Designing a nanobody against an Enterobacterales tetratricopeptide repeat-containing protein

Target sequence: MKKKIDTLREYAMNEDWHTAIKLAASFPRLGNEKIAITRAKEALVRPDFQIQLGRNPDLLLAEGIKALRNKYSF

Starting nanobody, numbered sequentially along the chain: QVQLVETGGGLVQAGGSLRLSCATSGFSFTISSSGWYRQAPGKERELVASIWTFFPNRYADSVKGRFTISRDNAKNTISLEMNSLKPDDTAVYYCNISDGPDDFVMNWGQGTQVTVSS

Predicted starting complex, target first:
Amino acid sequence: MKKKIDTLREYAMNEDWHTAIKLAASFPRLGNEKIAITRAKEALVRPDFQIQLGRNPDLLLAEGIKALRNKYSF
Amino acid sequence: QVQLVETGGGLVQAGGSLRLSCATSGFSFTISSSGWYRQAPGKERELVASIWTFFPNRYADSVKGRFTISRDNAKNTISLEMNSLKPDDTAVYYCNISDGPDDFVMNWGQGTQVTVSS
């Protein structure tokens, strides 16, 4: 039985950032990275809504990936 | 400072083709998306096509199947291939590059005029 963090690391190692962000956003304790990871997940799920708000989904996702790398040392 | 130069516009007969080009300079590492917009006289500027790093390219319904957006990172250019042009495509075309997660559309050039005659 794999731990969720080991599964997340596998997605990150394969550069499957869409799946990695969606998985990480479900974690209960994201600490300082919570906002960036949550915004990135929302950009994945509703990119048109982000555009309507004047936000750039690509850059929101890039910031979420950076937050994952910082938090989990990928 | 980001600078954008649009080229490739002109006068073309309906059914014809044009290729627009956008030369970019001065952009930062955080620029990851770009698009082509157009504005006809008396109308609001509208999105035509956008190209993304992490998402599929997007097209206005009115241009799907006829226009293709592409990017050449080696030349720092963004292009719009326009086929099967219609008079309704007549407009000034602008490229744009977004350079921040909370600031989607920031920089406009002078645009390039596309005129499609019937």
């Amino acid at each position: 039985m794999k731990k969720k963090i080991d599964t997340l690391r596998e997605y990150a190692m394969n550069e499957d950032w869409h799946t990695a962000i969606k998985l990480a956003a479900s974690f209960p304790r994201l600490g300082n990275e919570k906002i960036a990871i949550t915004r990135a997940k929302e950009a994945l799920v509703r990119p048109d809504f982000q555009i309507q708000l004047g936000r750039n989904p690509d850059l929101l996702l890039a910031e979420g990936i950076k937050a994952l790398r910082n938090k989990y040392s990928f | 400072q980001v600078q954008l130069v649009e080229t490739g516009g002109g006068l073309v007969q309906a059914g014809g083709s044009l290729r627009l080009s956008c030369a970019t300079s001065g952009f930062s590492f955080t620029i990851s998306s770009s698009g082509w917009y157009r504005q006809a006289p008396g109308k609001e500027r509208e999105l035509v096509a956008s190209i993304w790093t992490f998402f599929p390219n997007r097209y206005a319904d009115s241009v799907k199947g006829r226009f293709t957006i592409s990017r050449d990172n080696a030349k720092n250019t963004i292009s719009l291939e326009m086929n099967s042009l219609k008079p309704d495509d007549t407009a000034v075309y602008y490229c744009n590059i977004s350079d921040g997660p909370d600031d989607f559309v920031m920089n406009w050039g002078q645009g390039t005029q596309v005129t499609v005659s019937s």

All structures and effects on binding here are computed predictions, not measurements.

Problem: The binder's Ser98, in CDR3, hydrogen-bonds to target Asn56. What does S98D do?

Solution: Computed binding goes down sharply, and no reliable pose emerges. The site may tolerate a charge poorly in place of a neutral hydroxyl.

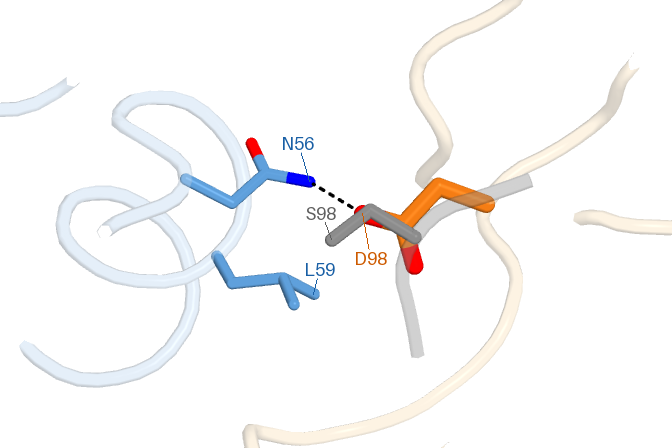
S98D near target Asn56 and Leu59, with the old side chain gray, the new one orange and target residues blue. In every panel, a dashed line is a polar contact in that particular model; the text counts only contacts that most of the models share.

Problem: Can S98Q, which is uncharged, replace that same serine beside target Asn56?

Solution: This design is predicted to bind worse, with an uncertain pose. Glutamine can form hydrogen bonds but may be too long here.

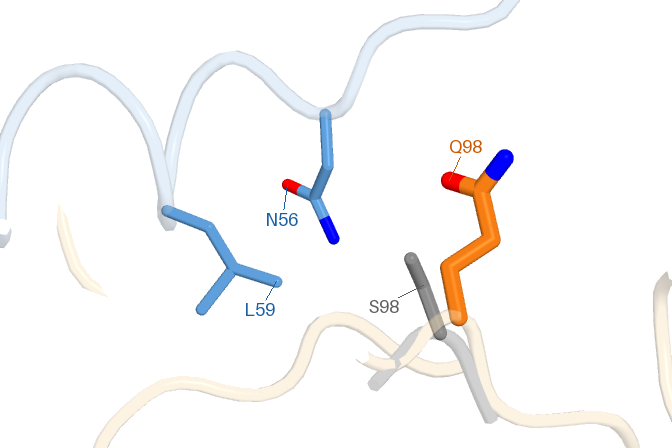
S98Q near target Asn56 and Leu59.

Problem: Binder Ser33 hydrogen-bonds to target Asn56, and Gly100 grazes Asn56 and Leu59. Binder Phe54 makes backbone hydrogen bonds to target His18 and Asp58 and rests against Asp58, Leu61, Ala62 and Ile65. How does S33T/F54W/G100I fare?

Solution: It comes out behind in the prediction. All three changes add bulk, but without a dependable pose none can be singled out.

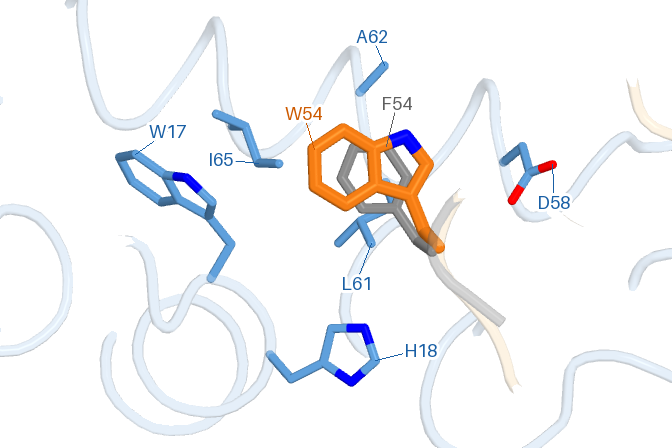
F54W among target Trp17, His18, Asp58, Leu61, Ala62 and Ile65.

Problem: Binder Pro101 shares a backbone hydrogen bond with target Asn56 and touches Leu59, Leu60 and Glu63. What follows from P101K?

Solution: Computed binding goes down, and the placement is unclear. Lysine could in principle pair with Glu63, but proline's rigidity may matter more to CDR3.

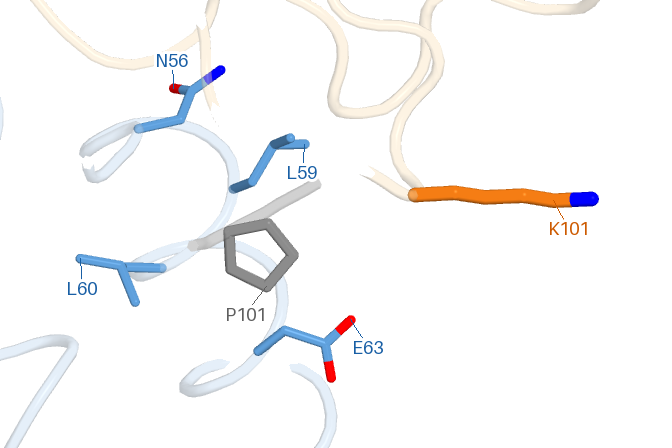
P101K laid onto the earlier pose, near target Asn56, Leu59, Leu60 and Glu63.

Problem: Binder Thr53, in CDR2, hydrogen-bonds to target Asp58 through both backbone and side chain. What about T53Y?

Solution: The design is predicted to bind worse and has no settled pose. Tyrosine probably holds its hydroxyl too far out to mimic threonine.

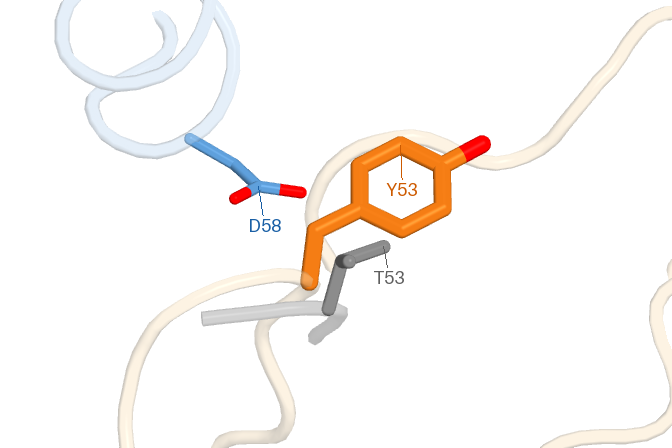
T53Y beside target Asp58.

Problem: Binder Ser32, in CDR1, just brushes target Asp58 and Leu59. Does S32N matter?

Solution: Computed binding stays about level, so the serine remains. Asparagine only skims Asp58, suggesting a peripheral position.

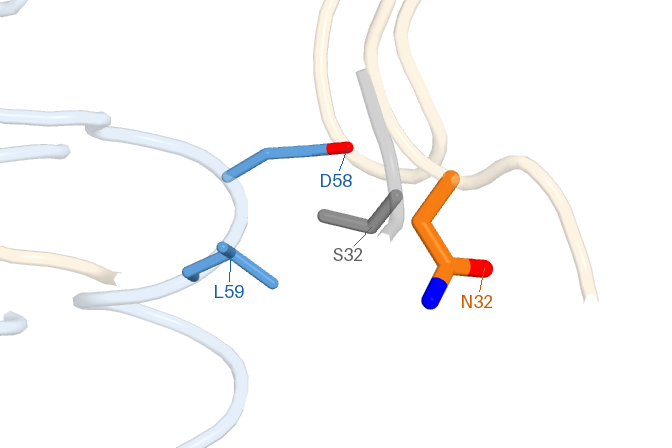
S32N near target Asp58 and Leu59.

Problem: Binder Ser33 bonds to target Asn56, Trp52 lies against target Ile51, Pro57 and Asp58, and the binder's Arg58 forms a salt bridge with target Asp48. What does S33T/W52Y/R58Y bring?

Solution: It comes out ahead in the prediction and becomes the working design. Thr33 keeps the hydrogen bond and adds packing against Asn56, Tyr52 retains the tryptophan's partners, and Tyr58 trades the salt bridge for contact with Ile51. Binder Phe54 loses target His18, Ala62 and Ile65. Closer packing around Asn56 and Ile51 may explain the gain, though no change is isolated.

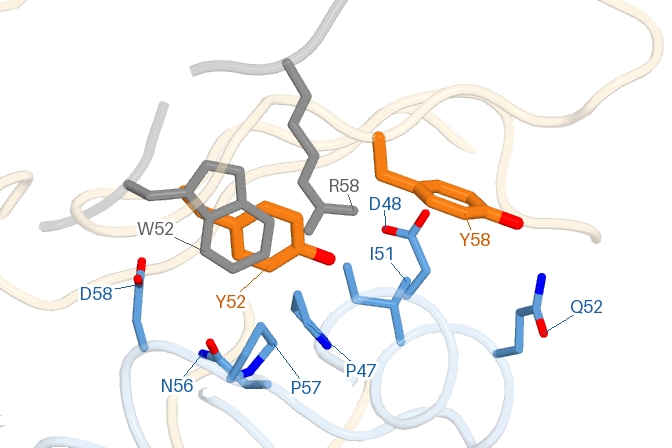
W52Y/R58Y near target Asp48, Ile51, Pro57 and Asp58.

Problem: Binder Tyr58 now leans on target Ile51. How does Y58L compare?

Solution: The design falls far behind in the prediction, with no trustworthy pose. Leucine is hydrophobic but may lack the reach or flat face needed to cover Ile51.

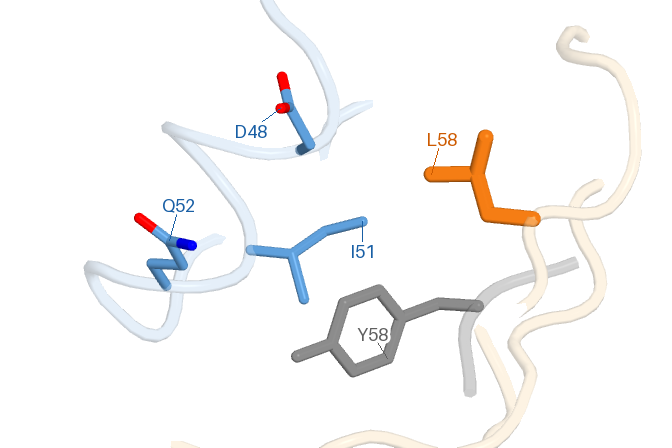
Y58L near target Asp48, Ile51 and Gln52.

Problem: And if Y58W puts a larger ring against target Ile51?

Solution: Predicted binding is essentially unchanged, and Tyr58 stays. Tryptophan also contacts Ile51, so either ring seems sufficient.

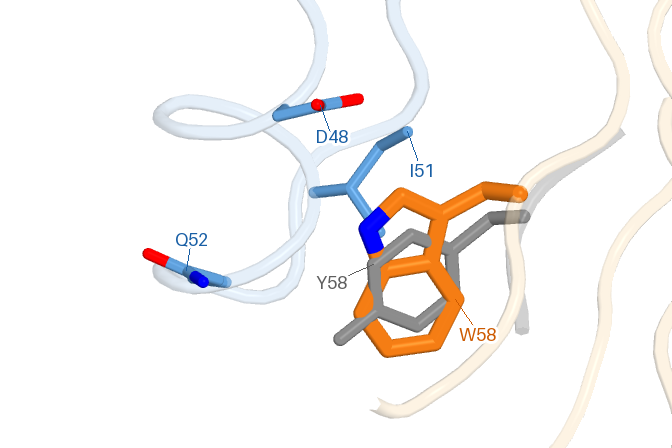
Y58W near target Asp48, Ile51 and Gln52.

Problem: Binder Tyr52 covers target Ile51, Pro57 and Asp58, while Ser98 bonds to and touches target Asn56. Binder Phe55 nestles among target Ala43, Leu44, Pro47, Pro57, Asp58 and Leu61. What happens with Y52N/F55V/S98G?

Solution: Computed binding drops steeply, leaving the pose in doubt. Removing two rings and a hydroxyl probably strips away too much contact, though their shares are unknown.

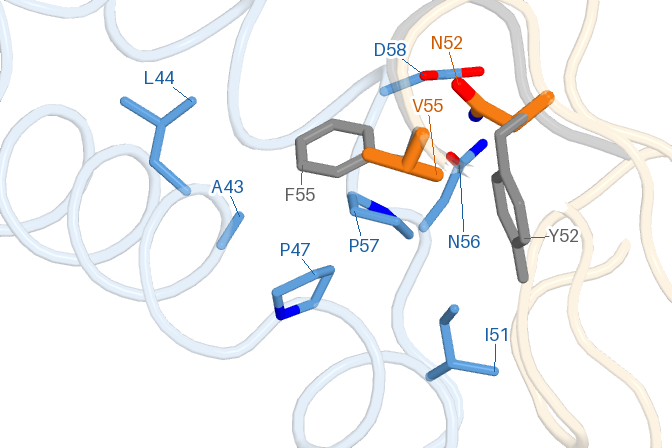
Y52N/F55V laid onto the earlier pose, near target Ala43, Leu44, Pro47, Ile51 and Pro57.

Problem: Binder Thr53 and Phe54 make backbone hydrogen bonds to target Asp58, with Phe54 also touching Asp58 and Leu61. Binder Pro101 bonds to target Asn56 and meets Leu59 and Leu60. Where does T53Y/F54R/P101K land?

Solution: It is predicted to bind much worse, and cannot be placed with confidence. T53Y and P101K each set back the starting design, so Arg54 need not be responsible.

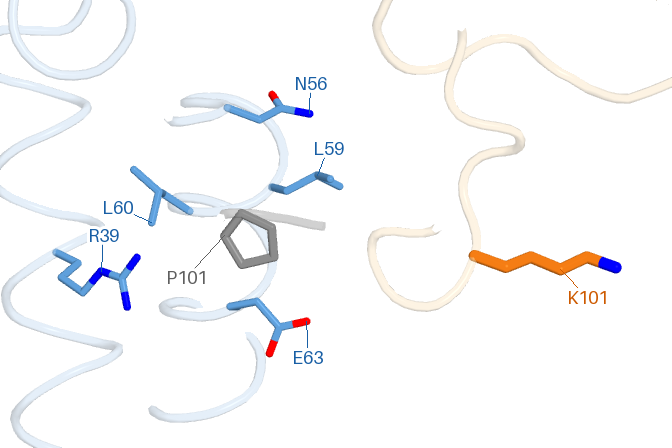
P101K laid onto the earlier pose, near target Asn56, Leu59, Leu60 and Glu63.

Problem: Binder Gly100 makes only glancing contact with target Asn56 and Leu59. What does G100I do alone?

Solution: Computed binding goes up, and the working design takes the change. Ile100 presses against target Asp58 and Leu59, probably covering surface that glycine left bare. CDR3 appears to adjust, as Pro101 loses target Leu59 and Phe104 loses its packing against target Gly54.

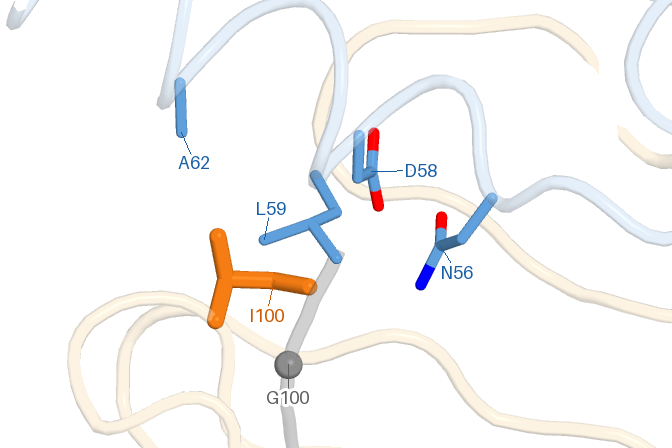
G100I near target Asn56, Asp58, Leu59 and Ala62, with the old binder laid onto the new pose.

Problem: Binder Thr33 now hydrogen-bonds to target Asn56 and Asp58. Binder Tyr52 still covers target Ile51 and Pro57, and Phe55 sits by target Leu44 and Leu61. What is the effect of T33V/Y52D/F55Y?

Solution: The prediction puts it far behind, without a credible pose. Valine cannot make threonine's side-chain hydrogen bonds, aspartate brings negative charge near target Asp58, and tyrosine adds a hydroxyl in largely nonpolar surroundings. Any of these could contribute.

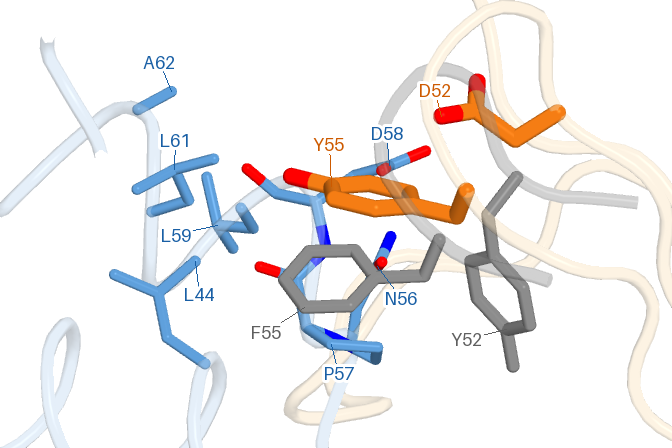
Y52D/F55Y laid onto the earlier pose, near target Leu44, Pro57, Asp58 and Leu61.

Problem: Binder Phe55 touches target Ala43, Leu44, Pro47, Pro57, Asp58 and Leu61. How does F55L, still hydrophobic, perform?

Solution: Computed binding goes down heavily, and no firm pose is found. This patch seems to need the breadth of the phenyl ring.

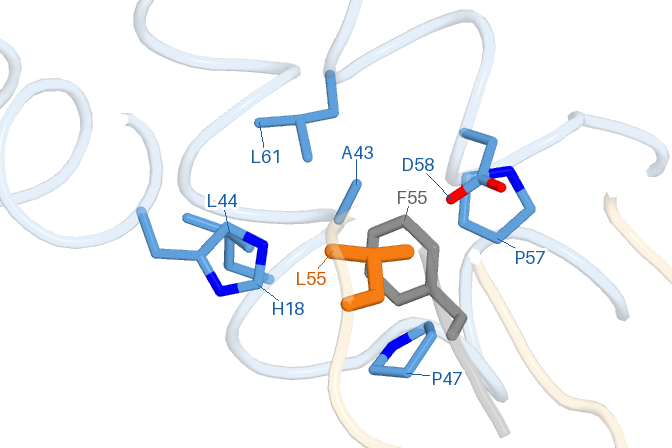
F55L among target Ala43, Leu44, Pro47, Pro57 and Leu61.

Problem: Binder Thr53 holds target Asp58 through a backbone hydrogen bond. What comes of T53N?

Solution: The design is predicted to bind worse. The bond survives, but binder Phe54 loses its packing against target Asp58, and Ile100 loses Asp58 and Leu59. Since tyrosine also fared poorly, threonine's compact, branched shape may help position nearby residues.

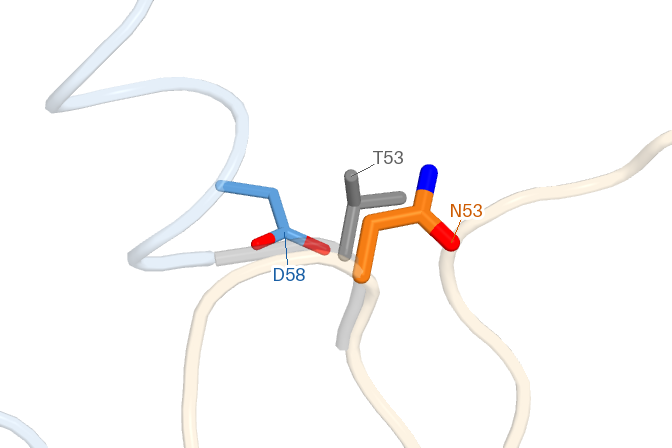
T53N beside target Asp58.

Problem: Binder Phe54 makes a backbone hydrogen bond to target Asp58 and lies against Asp58 and Leu61. What does F54W do alone?

Solution: It comes out ahead in the prediction and is kept. Trp54 has the same partners, so the contacts do not explain the gain, though a broader ring may cover them better. The working design now contains all of S33T/F54W/G100I, which fell behind on the starting sequence, suggesting that their value depends on Tyr52, Tyr58 or both.

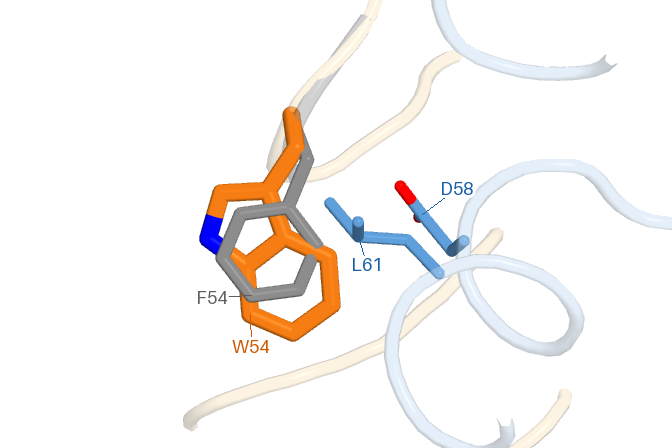
F54W beside target Asp58 and Leu61.

This last design, carrying S33T/W52Y/F54W/R58Y/G100I, is the best overall. It is predicted to bind far better than the start, with moderate confidence in its interface.

Final sequence: QVQLVETGGGLVQAGGSLRLSCATSGFSFTISTSGWYRQAPGKERELVASIYTWFPNYYADSVKGRFTISRDNAKNTISLEMNSLKPDDTAVYYCNISDIPDDFVMNWGQGTQVTVSS

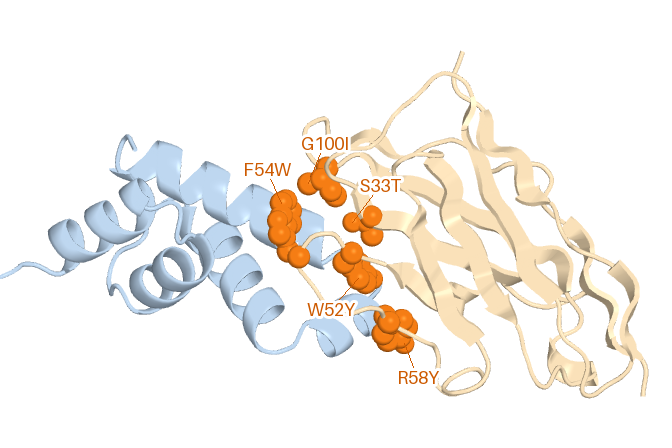
The final complex, with the target pale blue, the binder pale orange and side chains that differ from the start as orange spheres.

The predictions favor an aromatic CDR2 against this target. Binder Phe55 fills the patch around target Ala43, Leu44, Pro47, Pro57 and Leu61, Tyr52 covers Ile51 and Pro57, and Trp54 lies against Leu61. Binder position 58 suits tyrosine or tryptophan beside target Ile51. Target Asn56 and Asp58 anchor the hydrogen bonds, with binder Thr33 reaching both and the backbone of Thr53 and Trp54 holding Asp58. In this setting, hydrophobic Ile100 is favored over glycine against target Leu59.

The predictions discourage leucine at binder positions 55 and 58, and tyrosine or asparagine at 53. They also favor keeping Ser98 over aspartate or glutamine and Pro101 over lysine, although neither is among the final design's main contacts. One possible strain remains untested: binder Asp103 touches target Leu59 but sits close to the like-charged Glu63.